Client: My starting design is an 80-residue minibinder against HPr, the phosphocarrier protein of the phosphotransferase system, from Thermosulfurimonas.

Binder: SPELEALARLVSKYPERLRRRINDLILRVVDRYPDAGPDELDQILIIDHDVAIEKAAARGEAPREAVEAMRRRRARRAAQ

Target: MKIEEEIEIKGRLGLHARPAAKLAKALNGLKAQVLIGRGEKLVDARSILDVLTLAASAGTRLRIVAEGEEAEKALNEIKRVLEAYA

The predicted pose of the binder on its target:
């Protein structure tokens, strides 16, 4: 199963170290490969440092690509984490 | 912060084993300091990263670029 969705970063501080760490932690153990990025750049959502290199500020629209048995669960977890920092 | 973003770009060039160690370090720091604000958290991460680089350098495992950047940060702090 492969799903793609675009999500806007709404938190005033953007995708800084704490939400980036929470994303990686939320995906732990899920049976899905998750890429996150914008434009030409997609990175492994489990890599906190790679996520930070996206420099996603408030208003940035991110593309999320989840593929695997638990792709839908992974996408829902990403939405939950990003919403908590809105 | 710009400083943490620059650090992240530097770390993206590290060997995979060192990148994983730094990734794990970030997870531990975020868990350990739940009340730290973004600026404080970024500074803790930078300091702890530099400690990890110092240890790796003692084992001959640290990239030259990482050691040089660490030394510049430490010199800047000492001048304050």

How does it sit?

Consultant: Binder helix 1 covers target Leu49, Leu52 and Thr53. Helix 2 lies against target Ile48, Ala21 and Arg18 and forms a salt bridge to target Lys25, while the following loop's backbone hydrogen-bonds to that arginine. All structures and outcomes here are computed predictions for the interface, not measurements.

Client: Is binding gained or reduced with the binder mutations p.Ser12Ala, p.His49Tyr and p.Arg59Asn?

Consultant: Neither; predicted binding is about unchanged, so the start remains our baseline. Binder position 12 only grazes target Asp50 either way, and the other two make no lasting contact. Binder Pro38 picks up target His16, while binder Arg9 leaves target Thr53.

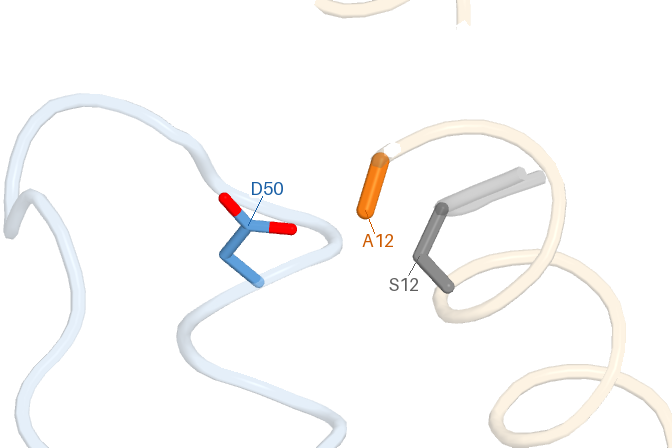
Mutation p.Ser12Ala near target Asp50, with the old side chain gray, the new orange and target residues blue. Dashes in these pictures mark polar contacts in a single prediction; some don't hold up in repeat predictions, and the text doesn't count them.

Client: How does binding shift, if at all, with p.Val11Leu, p.Ile22Tyr and p.Leu45Lys?

Consultant: It is predicted to drop sharply, with no reliable bound arrangement. Binder Val11 and Ile22 both rest on target Leu49, so larger replacements may crowd it, though the new lysine could also contribute.

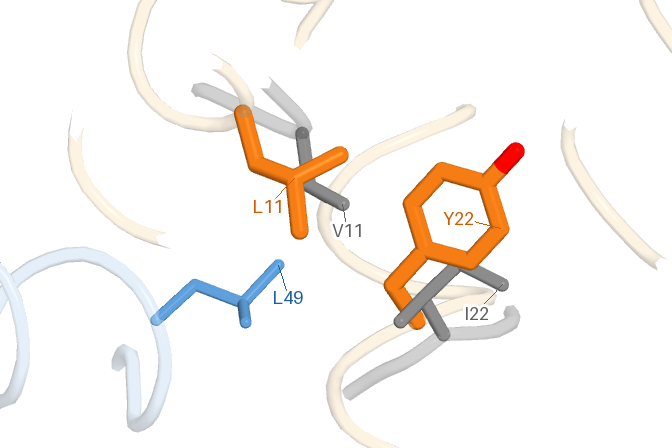
Mutations p.Val11Leu and p.Ile22Tyr beside target Leu49.

Client: What is the net effect of p.Arg9Ser, p.Leu27Glu and p.Val30Glu?

Consultant: A large predicted loss, and the mutant cannot be placed with confidence. Binder Leu27 and Val30 normally cover target Ala21, with Leu27 also on target Ile48. Burying carboxylates against that nonpolar surface is probably costly.

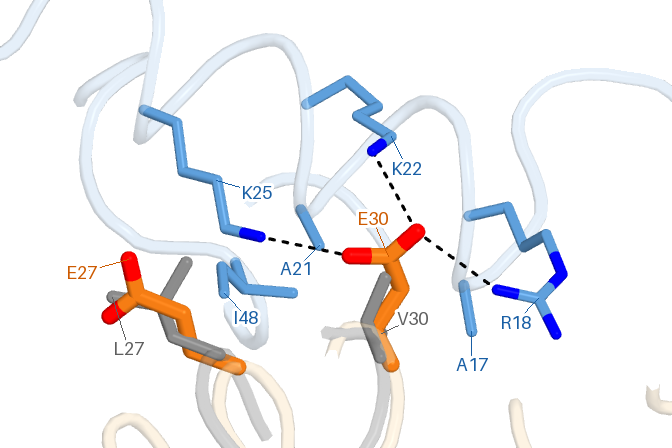
Mutations p.Val30Glu and p.Leu27Glu around target Arg18, Ala21, Lys25 and Ile48.

Client: Is binding gained or reduced with p.Arg9Tyr and p.Val30Trp?

Consultant: Greatly reduced in the prediction, again without a dependable pose. Tryptophan may not fit where binder Val30 meets target Arg18 and Ala21, but its effect cannot be separated from the tyrosine's.

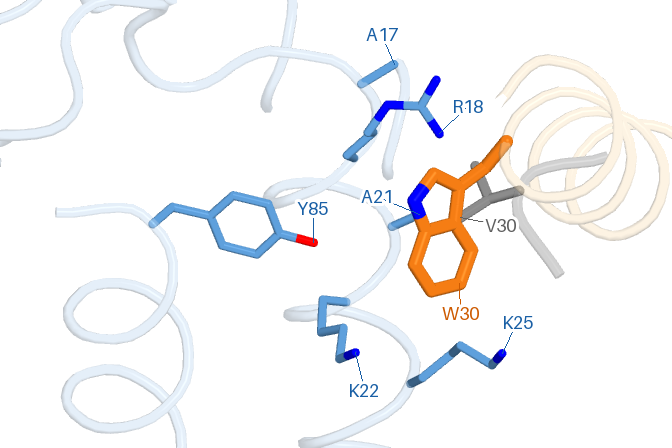
Mutation p.Val30Trp with target Ala17, Arg18, Ala21 and their neighbors.

Client: Can you tell me how binding shifts with p.Pro2Asn, p.Leu4Phe and p.Ser12Ala?

Consultant: Predicted binding hardly shifts. Phenylalanine takes over leucine's hydrophobic contact with target Leu52, and the other new residues stay unengaged. Binder Ala8 slips off target Leu49.

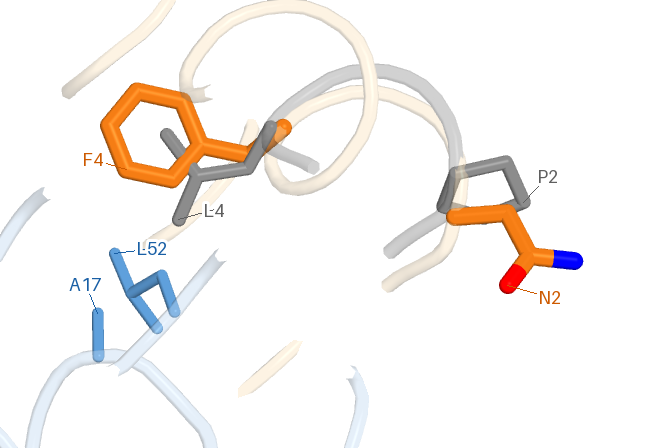
Mutations p.Leu4Phe and p.Pro2Asn with target Ala17 and Leu52.

Client: What is the net effect of giving the baseline p.Arg9Lys and p.His49Tyr?

Consultant: A net gain in predicted binding, making this mutant the baseline. Neither new side chain holds the target steadily, and binder position 9 gives up target Thr53. The benefit may be indirect: binder Arg19 now forms a salt bridge with target Asp50, and binder Pro38 meets target His16.

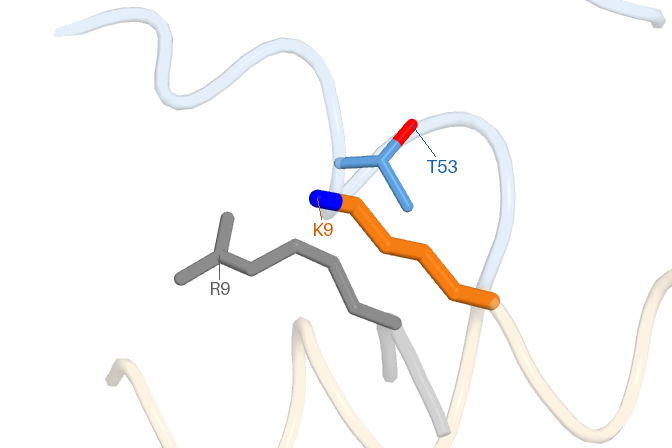
Mutation p.Arg9Lys near target Thr53.

Client: Is binding gained or reduced with p.Leu4Phe, p.Tyr14Phe and p.Ile26Ala?

Consultant: Gained, by prediction, and all three join the baseline. Binder Phe4 rests on target Leu49 and Leu52, which the previous baseline's leucine only brushes. Binder Ala26 keeps target Ile48 but releases Leu49, and binder Phe14 stays unengaged. Binder Glu5 gains a salt bridge to target Lys41 and contact with Thr53, and binder Leu27 reaches target Lys25, though the bridge to target Asp50 goes. Since p.Leu4Phe also appears in a neutral mutant, it may need these companions to help.

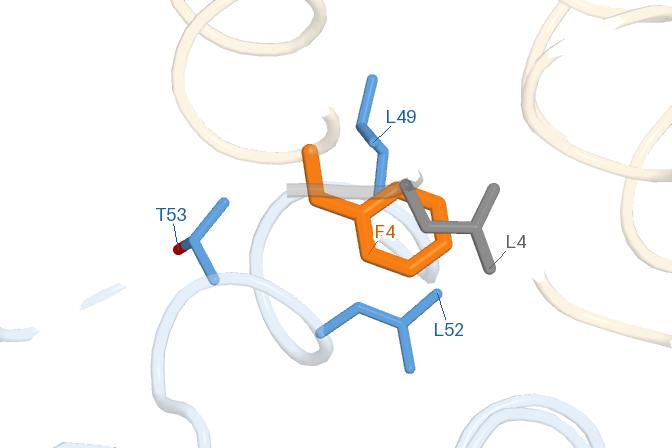
Mutation p.Leu4Phe with target Leu49, Leu52 and Thr53.

Client: How does binding shift with p.Val30Leu and p.Ala36His?

Consultant: Steeply downward, as computed. Binder His36 retains the backbone hydrogen bond to target Arg18, but binder Leu30 loses both its packing and its hydrogen bond there. Binder Leu41 also leaves target Ala17. The longer leucine may displace this end of helix 2.

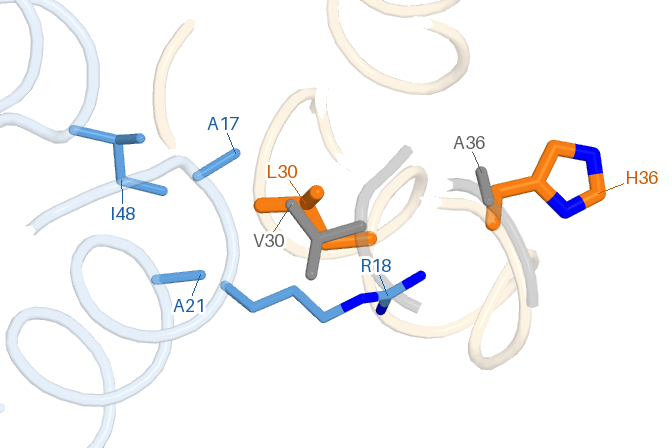
Mutations p.Val30Leu and p.Ala36His with target Ala17, Arg18, Ala21 and Ile48.

Client: What is the net effect of p.Arg32Lys, p.Asp48Arg and p.Met70Asp?

Consultant: A predicted gain, so this becomes the baseline. None of these positions touches the target consistently before or after, and the contacts do not explain the result.

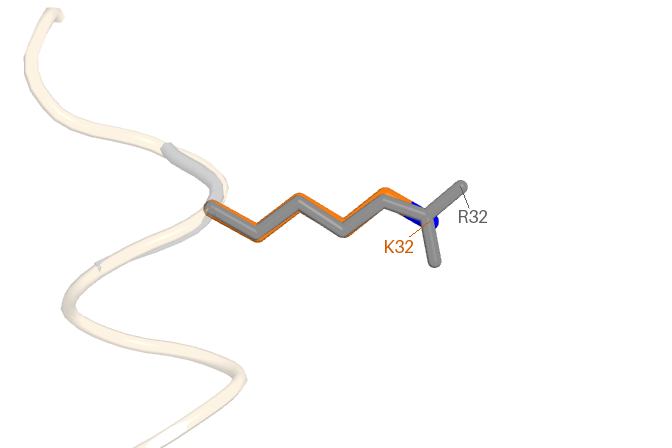
Mutation p.Arg32Lys, with no target residue near enough to draw.

Client: Is binding gained or reduced with p.Asp42Phe, p.Leu45Phe and p.Tyr49Ser?

Consultant: Predicted binding is much reduced. Binder Tyr49 by now lies against target Leu49, and the small serine loses that contact. Binder Phe45 reaches the same leucine, apparently without compensating, while Phe42 finds no partner. Binder Glu5 and Leu41 lose their contacts too.

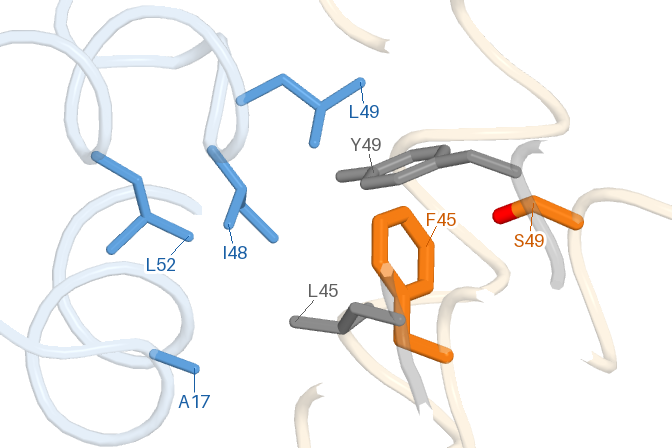
Mutations p.Leu45Phe and p.Tyr49Ser with target Ala17, Ile48, Leu49 and Leu52.

Client: Does binding shift with p.Glu5Gln, p.Leu7Ala and p.Asp31Leu?

Consultant: It shifts far downward in the prediction. Removing both acids forfeits the salt bridges to target Lys41 and Lys25, and the glutamine moves onto target Ala55. Binder positions 7 and 4 both come off target Leu49. New contacts from binder Ile22 and Asn23 seem too little to compensate.

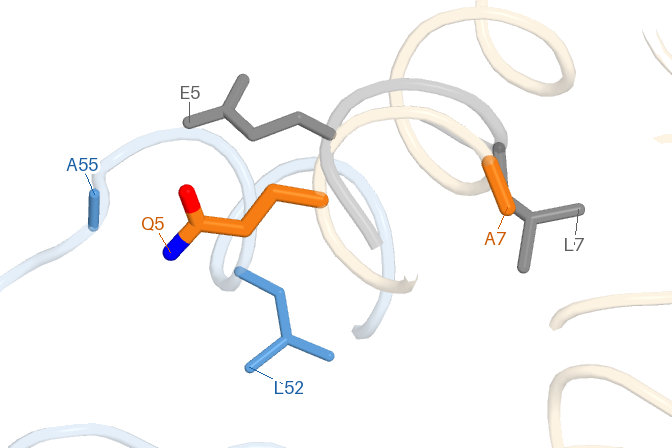
Mutations p.Glu5Gln and p.Leu7Ala near target Leu52 and Ala55, with the old binder overlaid on the new pose.

Client: What is the net effect of p.Ala36Leu, p.Asp42Glu and p.Leu45Tyr?

Consultant: A large loss in modelled binding. Binder Leu36 keeps the backbone bond to target Arg18, and binder Glu42 is unengaged. Binder Tyr45 settles on target Ala17 as binder Leu41 leaves it, suggesting that the ring displaces a better-fitting neighbor.

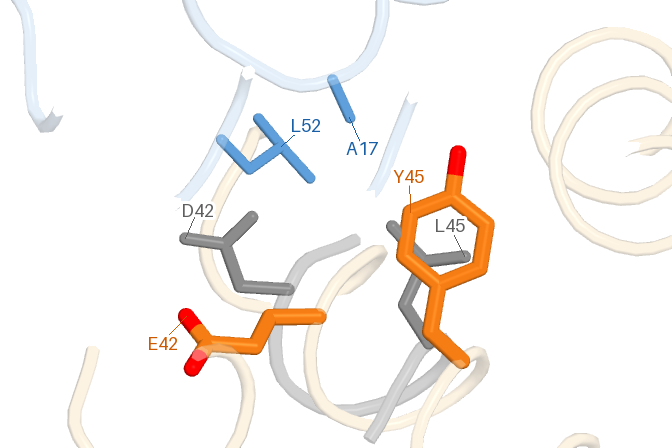
Mutations p.Leu45Tyr and p.Asp42Glu with target Ala17 and Leu52.

Client: Is binding gained or reduced with p.Ala8Leu and p.Val30Trp?

Consultant: Heavily reduced, by prediction, and no trustworthy pose emerges. Binder Ala8 faces target Leu49, and binder Val30 fits against target Ala17, Arg18 and Ala21. Extra bulk at either spot could hold the surfaces apart.

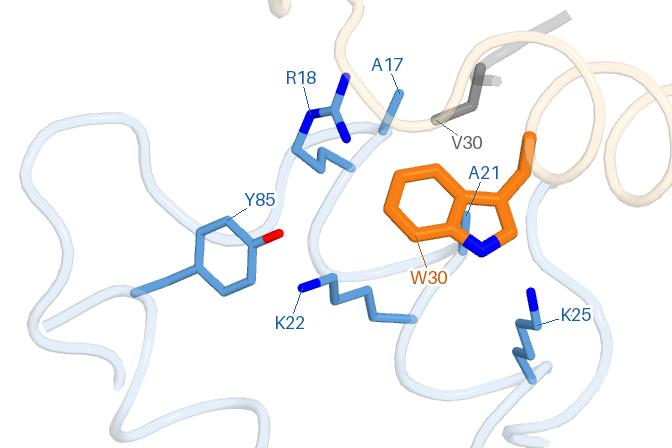
Mutation p.Val30Trp among target Ala17, Arg18, Ala21 and nearby residues.

Client: How does binding shift with p.Phe4Thr and p.Tyr49Phe?

Consultant: It is expected to fall a long way. Binder Phe49 still covers target Leu49 without the hydroxyl, but binder Thr4 loses target Leu49 and Leu52. Binder Glu5 loses its salt bridge and Leu7 its packing, so the small, polar threonine is the likelier cause.

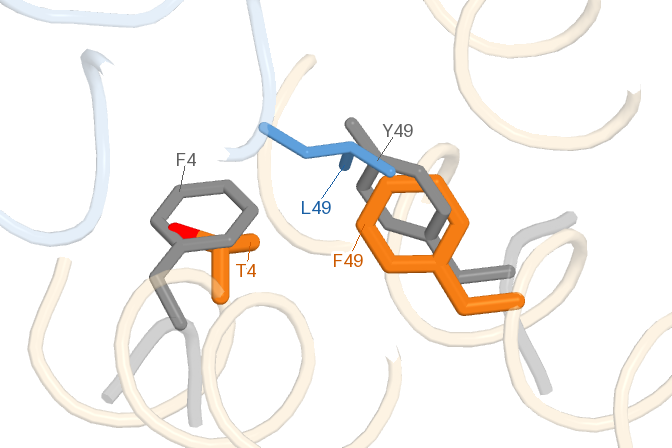
Mutations p.Phe4Thr and p.Tyr49Phe beside target Leu49, with the old binder overlaid on the new pose.

Client: What is the net effect of p.Glu5Arg and p.Ala26Ile?

Consultant: A large predicted loss. Arginine removes the salt bridge and may be repelled by target Lys41. Binder Ile26 regains target Leu49, yet binder Leu7, Leu27 and Leu41 each lose a contact, perhaps because the added bulk changes how the helices sit.

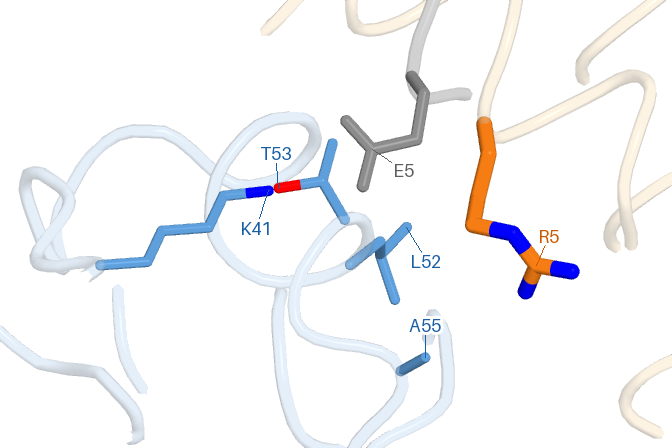
Mutation p.Glu5Arg with target Lys41, Leu52, Thr53 and Ala55.

Client: Is binding gained or reduced with p.Glu5Asp and p.Pro34Val?

Consultant: Neither; it is computed to be about the same. Binder position 34 still just skims target Arg18. The shorter aspartate keeps the negative charge but loses the bridge to target Lys41, so that bridge itself appears dispensable.

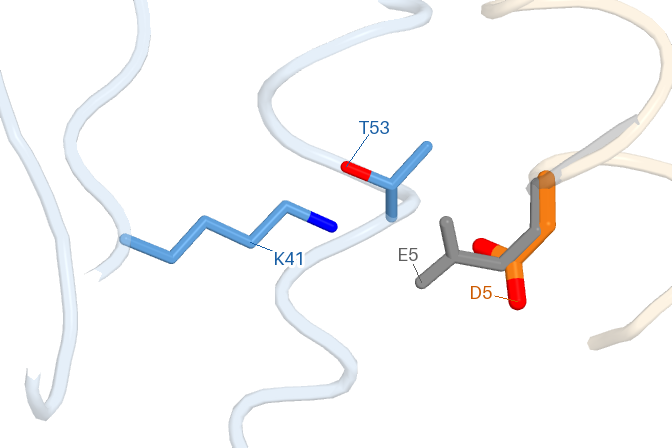
Mutation p.Glu5Asp near target Lys41 and Thr53.

Client: How does binding shift, if at all, with p.Val11Met, p.Pro34Asp and p.Ile44Leu?

Consultant: There is no clear predicted shift. Flexible methionine stays on target Leu49, the aspartate adds a backbone hydrogen bond to target Arg18, and binder Leu44 is unengaged. Binder Leu27 gains target Ala24, but contacts lost by binder Ala26, Val30 and Pro38 may offset the additions.

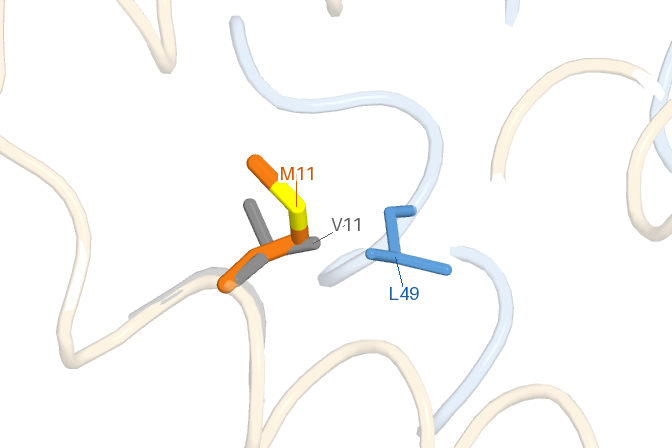
Mutation p.Val11Met beside target Leu49.

Client: What is the net effect of p.Leu27Val and p.Asp31Leu?

Consultant: Essentially none is predicted, so the baseline stands. Binder Val27 still covers target Ala21 and Ile48. Binder Leu31 trades the salt bridge for packing against target Ala21, Lys22 and Lys25. That may also balance binder Ala26 leaving target Ile48 and binder Val30 losing its hydrogen bond.

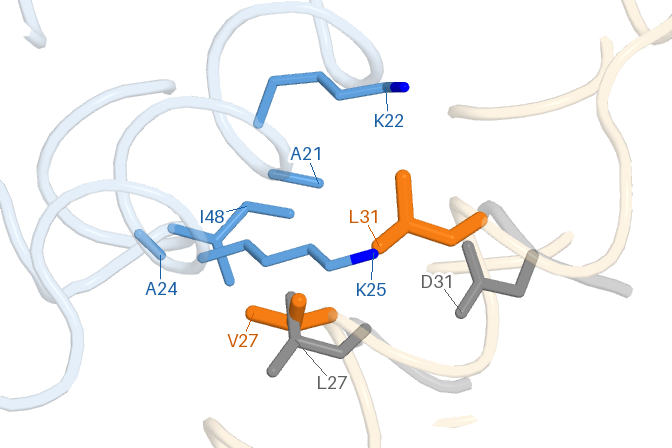
Mutations p.Leu27Val and p.Asp31Leu with target Ala21, Lys22, Ala24, Lys25 and Ile48.

Client: Which design is best overall?

Consultant: The one carrying p.Leu4Phe, p.Arg9Lys, p.Tyr14Phe, p.Ile26Ala, p.Arg32Lys, p.Asp48Arg, p.His49Tyr and p.Met70Asp. Its predicted binding is far better than the start's, with a confidently modelled interface.

Sequence: SPEFEALAKLVSKFPERLRRRINDLALRVVDKYPDAGPDELDQILIIRYDVAIEKAAARGEAPREAVEADRRRRARRAAQ

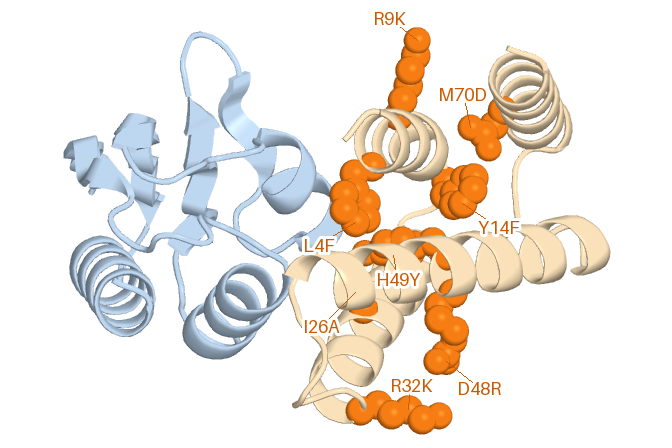
The final complex, with the target pale blue, the binder pale orange and side chains differing from the start as orange spheres.

Client: So what does this target want from a binder?

Consultant: The predictions favor hydrophobic cover for target Leu49 and Leu52, supplied by binder Phe4, Leu7, Ala8, valine or methionine at 11, and an aromatic ring at 49. Around target Ile48 and Ala21, they favor binder Asn23 for hydrogen bonds to the target backbone, a small residue at 26, and leucine or valine at 27. Target Arg18 is held by the backbone of binder Val30, Tyr33 and Ala36, and target Ala17 by binder Leu41, a contact many of the poorer mutants lose. Binder position 5 seems to prefer an acid, while 31 accepts aspartate or leucine.

They argue against larger or charged replacements for binder Val30, shrinking binder positions 4, 7 or 49, and putting aromatics or lysine at 45. Because the mutations come in groups, each of these preferences remains an inference.